# Minibinder replacements against a core-binding domain protein

The target is a core-binding (CB) domain-containing protein from Micromonosporaceae.

Target sequence: MSSSPRYEDLFAYLDAVARAGHLKKTSIDLARSTLKRVLEATDVTIDTALNDLDIDRIREQLESLDLKPTTAEAYAGRLRRMVKESREWATGEPLKKAREEKSMIDYPLQLRPGMRLNFTLPADLTAAEVDRIGRFLTALIVEEDETENAAPQAKGEEETED

Starting binder sequence: SEAEKRRQRRSIAEQTIGFTLWIIRAQGKVYLALQDGAPPAELEAAQRELRDEEAALARFQRMADEILRRQRQ

Predicted complex (target, then binder):
Amino acid sequence: MSSSPRYEDLFAYLDAVARAGHLKKTSIDLARSTLKRVLEATDVTIDTALNDLDIDRIREQLESLDLKPTTAEAYAGRLRRMVKESREWATGEPLKKAREEKSMIDYPLQLRPGMRLNFTLPADLTAAEVDRIGRFLTALIVEEDETENAAPQAKGEEETED
Amino acid sequence: SEAEKRRQRRSIAEQTIGFTLWIIRAQGKVYLALQDGAPPAELEAAQRELRDEEAALARFQRMADEILRRQRQ
Repeated sequence: MSSSPRYEDLFAYLDAVARAGHLKKTSIDLARSTLKRVLEATDVTIDTALNDLDIDRIREQLESLDLKPTTAEAYAGRLRRMVKESREWATGEPLKKAREEKSMIDYPLQLRPGMRLNFTLPADLTAAEVDRIGRFLTALIVEEDETENAAPQAKGEEETED
Repeated sequence: SEAEKRRQRRSIAEQTIGFTLWIIRAQGKVYLALQDGAPPAELEAAQRELRDEEAALARFQRMADEILRRQRQ
């Protein structure tokens, strides 16, 4: 029987994603930094089985080391997602029931009283698509107090593209 | 300090967007599992993933709201 995936397999997953160009370099670097910080700050080791990772305990350990709670939660969230994504990648399993016609889901969002937005998204969003949509939405954020449009180069992520 | 506050607000918004999109992806997995009549174990795993992502966003939002509230002082 094959051995269970281990923490070191998360690094192998990130290397594969980086070679495939599915995520921007800054996102990959952030993910690697998260994995390294967990190794340095908790009792997780490179050989820890992924099924044995206790994300809530890891978050608590990070908080005890003077990390802000929001930072610790962000690290825990990234770790949780990487574990799930690496398992999907390791199985080589695409969507089991690839359909000729994609299922679309409407997500109504009440933006303010009397105003509702509808988002229509595929039901089978990939991690790369989540990242792309997130970057698009982040670029739309308008700072009402900022008169200077100084933020166009705040992110250098596009320079890793091709 | 004002520049730092703006940076914090942007970082919170960026992370909130990320957490929300991960919830949306998890909702899609539950939707597909139900539509395709997936085995109970597969449906349960998808539902657990969704609840984990919802809990993560809720925890993040609580902490972020406190930060934003203090910035208004």

Every structure and binding outcome here comes from computation, not from experimental measurement.

## Trial 1: I24S

What happens when serine takes position 24 in the binder's first helix?

Prediction: The variant ranks far worse than the starting design, which remains the incumbent. I24 lies against target Y107 and L121, and its backbone hydrogen-bonds to Y107. With S24, no reliable binding pose emerges. Serine keeps the backbone atoms, so the likely loss is the nonpolar bulk covering these strand residues.

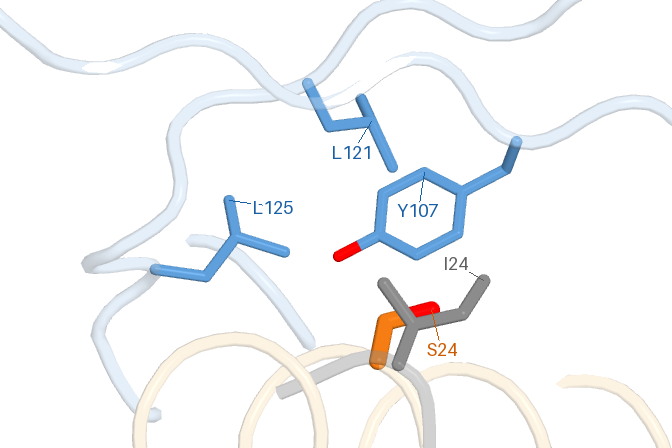
I24S overlaid on the incumbent's pose near target Y107, L121 and L125, with the old side chain gray, the new one orange and target residues blue. Throughout, dashed lines are the polar contacts of just the one model drawn; the discussion ignores those that don't recur across predictions.

## Trial 2: G18F

How does the first helix respond to an aromatic ring at position 18?

Prediction: Computed binding goes up, and G18F enters the incumbent. G18 has no lasting target contact, whereas F18 rests on target G134 and R135. Glycine leaves room on the target helix, which the ring plausibly fills. Binder I67 also gains contact with target T70.

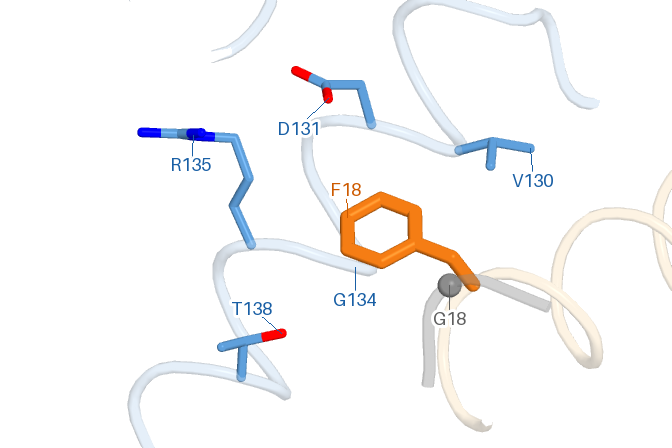
G18F beside target D131, G134, R135 and T138.

## Trial 3: R25K, Q35R and M63L

What follows from two replacements in the first helix and one in the second?

Prediction: The combination comes out ahead, and all three carry forward. K25 keeps the salt bridge to target E85 and the packing on L125, T126 and V130, but drops arginine's hydrogen bond to the L125 backbone. R35 still hydrogen-bonds to target S103 and exchanges a hydrogen bond to R99 for a salt bridge to E101. L63, like methionine, sits on target P69.

Elsewhere, binder W22 and L32 gain contact with target E85 and E101, respectively, while binder D36 loses its bridge to target R99. The new charge pair may help, but no replacement is tested alone.

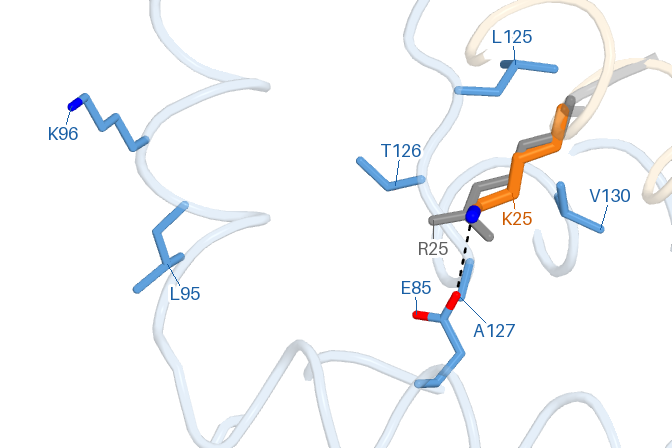
R25K near target E85, L125, T126 and V130.

## Trial 4: R59G

What does glycine do at position 59 in the second helix?

Prediction: The design ranks much lower and is set aside. Binder R59 packs against and forms a salt bridge with target E73, despite lying near the target's own positive R59. G59 holds no contact, the binder shifts, and its Q15 and F19 lose their packing. A new bridge from binder R10 to target E143 does not compensate. Both the missing charge pair and glycine's tendency to loosen helices could contribute.

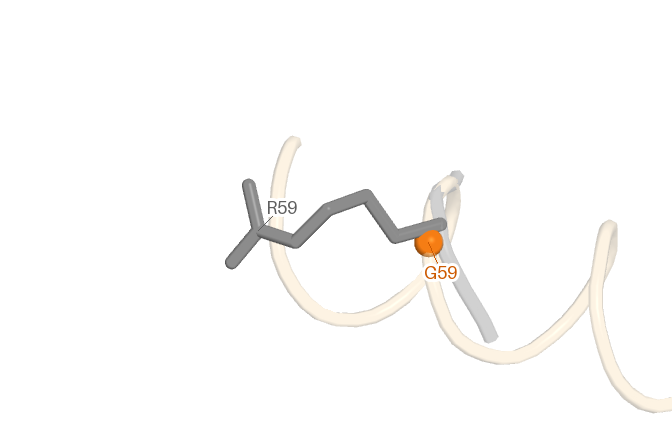
R59G with the earlier binder overlaid on the new pose, and no target residue near enough to draw.

## Trial 5: R10K, L21I and G28N

How do these three first-helix replacements fare together?

Prediction: They fall far behind, with no dependable pose, and the incumbent stays. In the incumbent, R10 hydrogen-bonds to the backbone of target T138, L21 nestles against V130 and I133, and G28 grazes I105, Y107 and A123. Asparagine may crowd the space glycine leaves, or isoleucine's branching may fit poorly, but the effects cannot be separated.

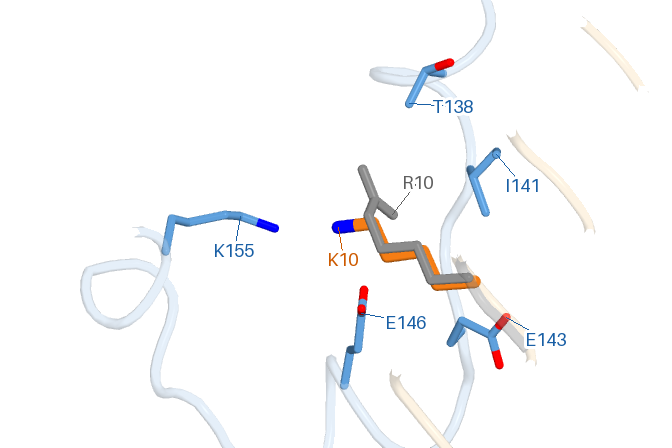
R10K overlaid on the incumbent's pose near target T138, I141, E143 and K155.

## Trial 6: F18G, K25R and L63M

What happens when three binder positions return to their starting residues?

Prediction: Computed binding drops sharply, so the incumbent is kept. G18 gives up the packing on target G134 and R135. R25 regains its hydrogen bond to the target L125 backbone, and M63 reaches T70 and E73 as well as P69. Binder Q15, F19 and L21 each lose some packing. Given trial 2, removing the ring is a likely contributor.

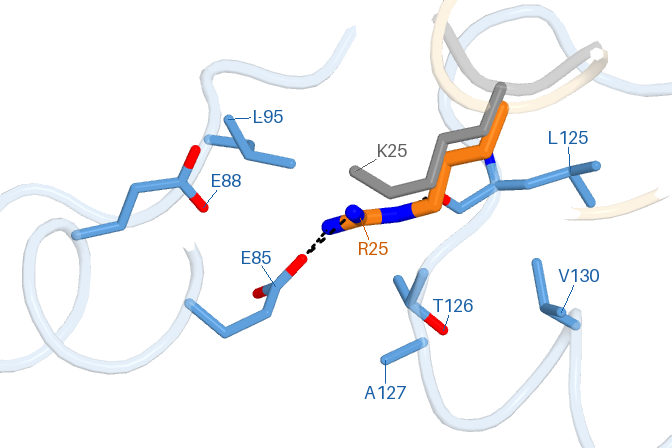
K25R near target E85, E88, L125 and V130.

## Trial 7: R6Y, E42Y and A64L

What do larger, less polar side chains do at these peripheral binder positions?

Prediction: The set is computed to be strongly unfavorable and is dropped. R6 only brushes target D145 and E146, while Y6 settles on E143. Position 42 stays clear of the target, and L64 loses alanine's faint touch on T70. Binder Q15 and F19 lose contact with target A74 and E73, and binder K25 loses its bridge to E85. The cost may be indirect, though its source is unclear.

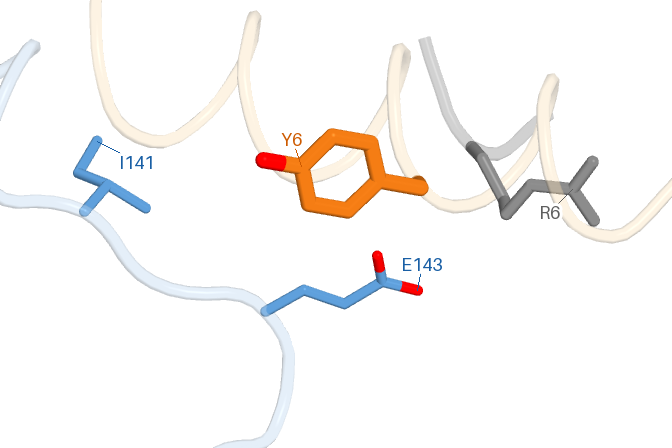
R6Y near target I141 and E143, with the earlier binder overlaid on the new pose.

## Trial 8: I67T

How does threonine compare with isoleucine late in the second helix?

Prediction: The variant ranks better and becomes the incumbent. Binder I67 leans on target T70, whereas T67 hardly reaches it. A smaller, polar side chain may suit this edge of the interface, but the contacts do not explain the gain.

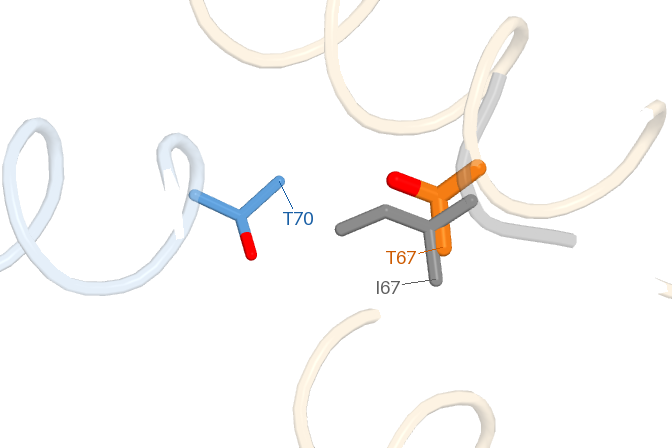
I67T beside target T70.

## Trial 9: R7Q, F18V and L21Q

What is the effect of two glutamines and a valine in the first helix?

Prediction: The design ranks far lower, lacks a trustworthy pose and is not kept. Binder R7 only skims target N149, but F18 covers G134 and R135, and L21 meets V130 and I133. Shrinking the ring while putting a polar amide against nonpolar residues probably undermines this patch.

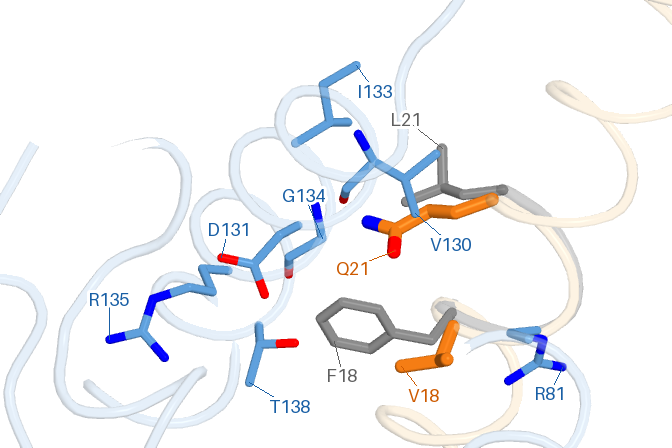
L21Q and F18V overlaid on the incumbent's pose near target V130, I133, G134 and R135.

## Trial 10: A56L

What does leucine do at position 56 in the second helix?

Prediction: It comes out far behind, and alanine stays. Binder A56 lightly touches target E73 and R80, while L56 presses on G77. Binder F18 gains contact with target D131, and binder D52 forms a bridge to R80. These additions do not account for the decline, though the bulkier side chain may disturb how the helices sit together.

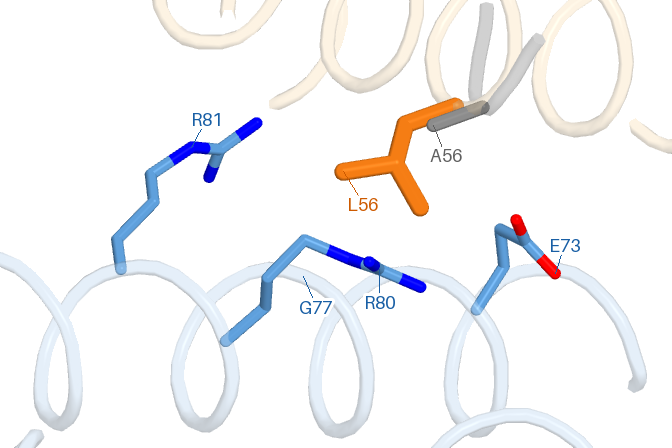
A56L near target E73, G77, R80 and R81.

## Trial 11: R7N, K29H and R35Y

What happens when three positive side chains in the first helix are exchanged?

Prediction: Computed binding goes down steeply, leaving the incumbent in place. Binder K29 pairs with target E88, but H29 merely grazes A123. Y35 keeps neither arginine's bridge to target E101 nor its hydrogen bond to S103, and N7 loses a marginal contact with N149. The missing salt bridges are a plausible cause, since neither histidine nor tyrosine offers a dependable positive charge.

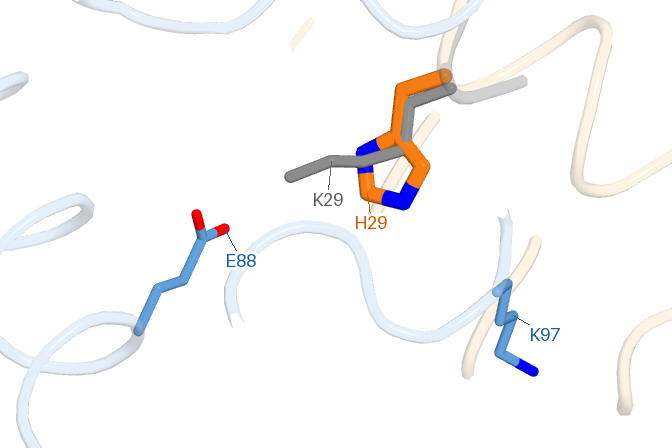
K29H near target E88 and K97.

## Trial 12: E14S, I17Q and W22D

How does the first helix fare with serine, glutamine and aspartate here?

Prediction: The variant ranks much worse, with no well-defined pose, and is discarded. In the incumbent, E14 rests on target T138, I17 on L137, and W22 spans R81, E85, A127 and V130. The replacements remove much nonpolar surface, and aspartate could be repelled by target E85. Any of these may contribute.

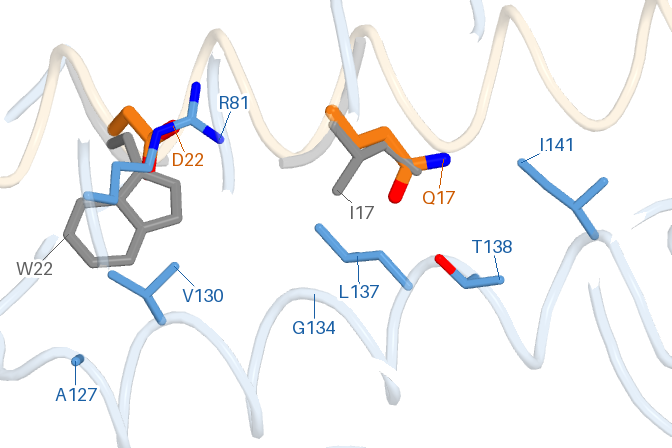
I17Q and W22D overlaid on the incumbent's pose near target R81, A127, V130 and L137.

## Trial 13: R35Q, E53Y and A56E

What comes of rearranging charges across both binder helices?

Prediction: The change is computed to be highly unfavorable, and the incumbent stands. Q35 keeps the hydrogen bond to target S103 but loses the E101 bridge. Y53 forfeits glutamate's bridges to target R80 and R81, and E56 makes no lasting contact. The pose moves, and binder Q8, Q15 and F19 lose packing. The broken charge pairs probably matter, and a glutamate at 56 does not restore them.

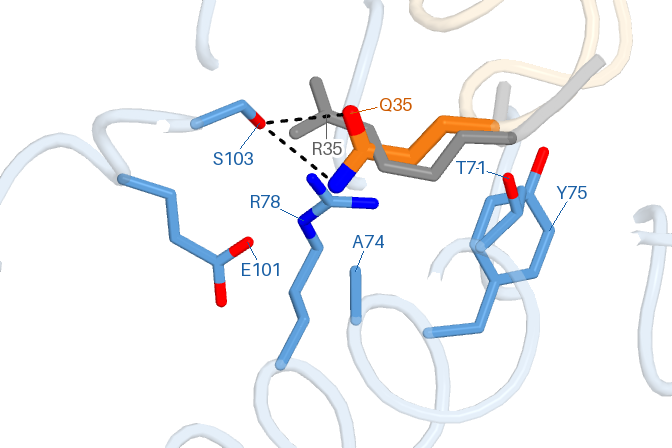
R35Q near target R78, E101 and S103, with the earlier binder overlaid on the new pose.

## Trial 14: R7T, F18Q and A64N

How do three neutral, polar replacements affect the binder?

Prediction: The design falls well behind and is not carried forward. Q18 only brushes target R81, V130 and G134, where phenylalanine packs on G134 and R135. T7 has no stable contact, and N64, like alanine, scarcely meets target T70. Binder K25 switches from target E85 to E88, and binder E53 gains a bridge to K84. Losing the ring again looks costly, although it is not isolated here.

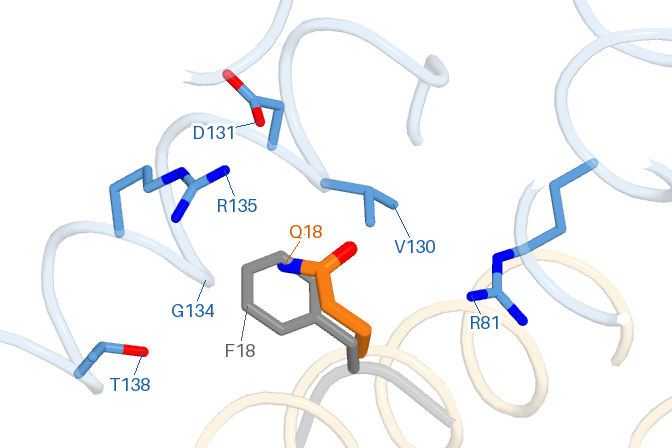
F18Q near target R81, V130, G134 and R135.

## Trial 15: F19K, W22Y and L63E

What happens with two new charges and a smaller aromatic ring?

Prediction: The variant ranks far worse, so the incumbent remains. K19 loses phenylalanine's packing on target E73 and R81, Y22 retains only V130 from tryptophan's broad footprint, and E63 leaves P69. The binder shifts, and its K25 loses the bridge to target E85. Reduced nonpolar coverage offers a reasonable explanation for the combined result.

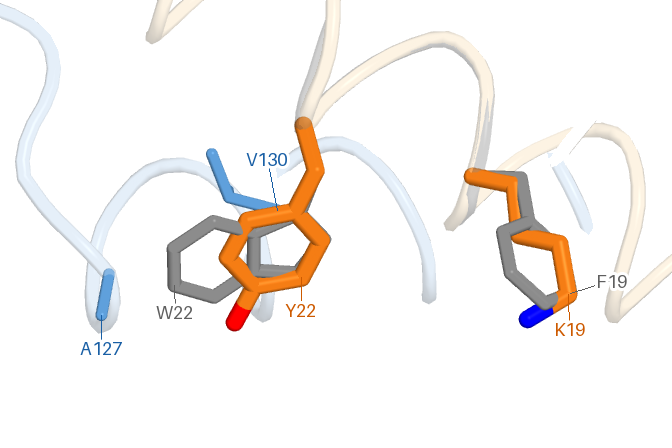
W22Y and F19K near target A127 and V130, with the earlier binder overlaid on the new pose.

## Trial 16: I23V

What does a slightly shorter side chain do at first-helix position 23?

Prediction: The ranking is essentially unchanged, and the incumbent keeps I23. Neither residue holds a contact with the target, which probably explains why this conservative replacement matters so little.

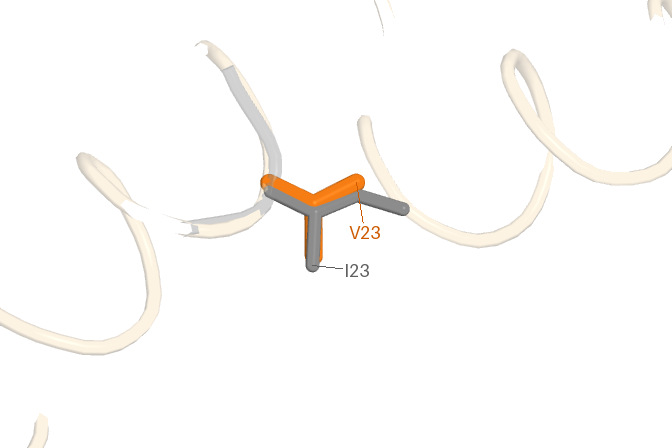
I23V, with no target residue near enough to draw.

## The final design

The best design comes from trial 8 and carries G18F, R25K, Q35R, M63L and I67T. It ranks far higher than the start, and its interface is predicted with confidence.

Final binder sequence: SEAEKRRQRRSIAEQTIFFTLWIIKAQGKVYLALRDGAPPAELEAAQRELRDEEAALARFQRLADETLRRQRQ

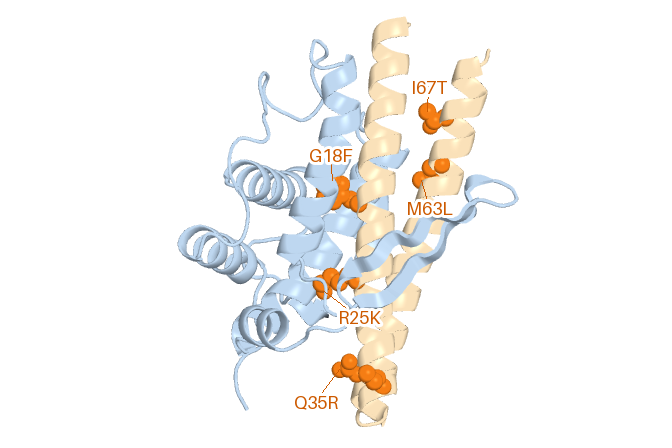
The final complex, with the target pale blue, the binder pale orange and side chains that differ from the start as orange spheres.

## What this target wants from a binder

The predictions favor a broad nonpolar face on the binder's first helix. Single replacements support an aromatic ring at 18 over target G134 and R135, and isoleucine at 24 against Y107 and L121. Contacts and combined trials also point to binder I17 on target L137, F19 on E73 and R81, L21 on V130 and I133, and W22 between R81 and V130.

Around that face, the models favor complementary charges: binder K25, K29 and R35 opposite target E85, E88 and E101, binder E53 opposite R80 and R81, and binder R59 opposite E73. Only position 59 among these is tested alone. In the second helix, the preferred design has a small alanine at 56, leucine at 63 on target P69, and threonine at 67.

The predictions argue against shrinking the nonpolar face or making it polar, removing the salt bridges, and adding bulk at 56. Extra contacts alone are a poor guide, since A56L adds them and ranks much lower, while I67T loosens one and ranks higher.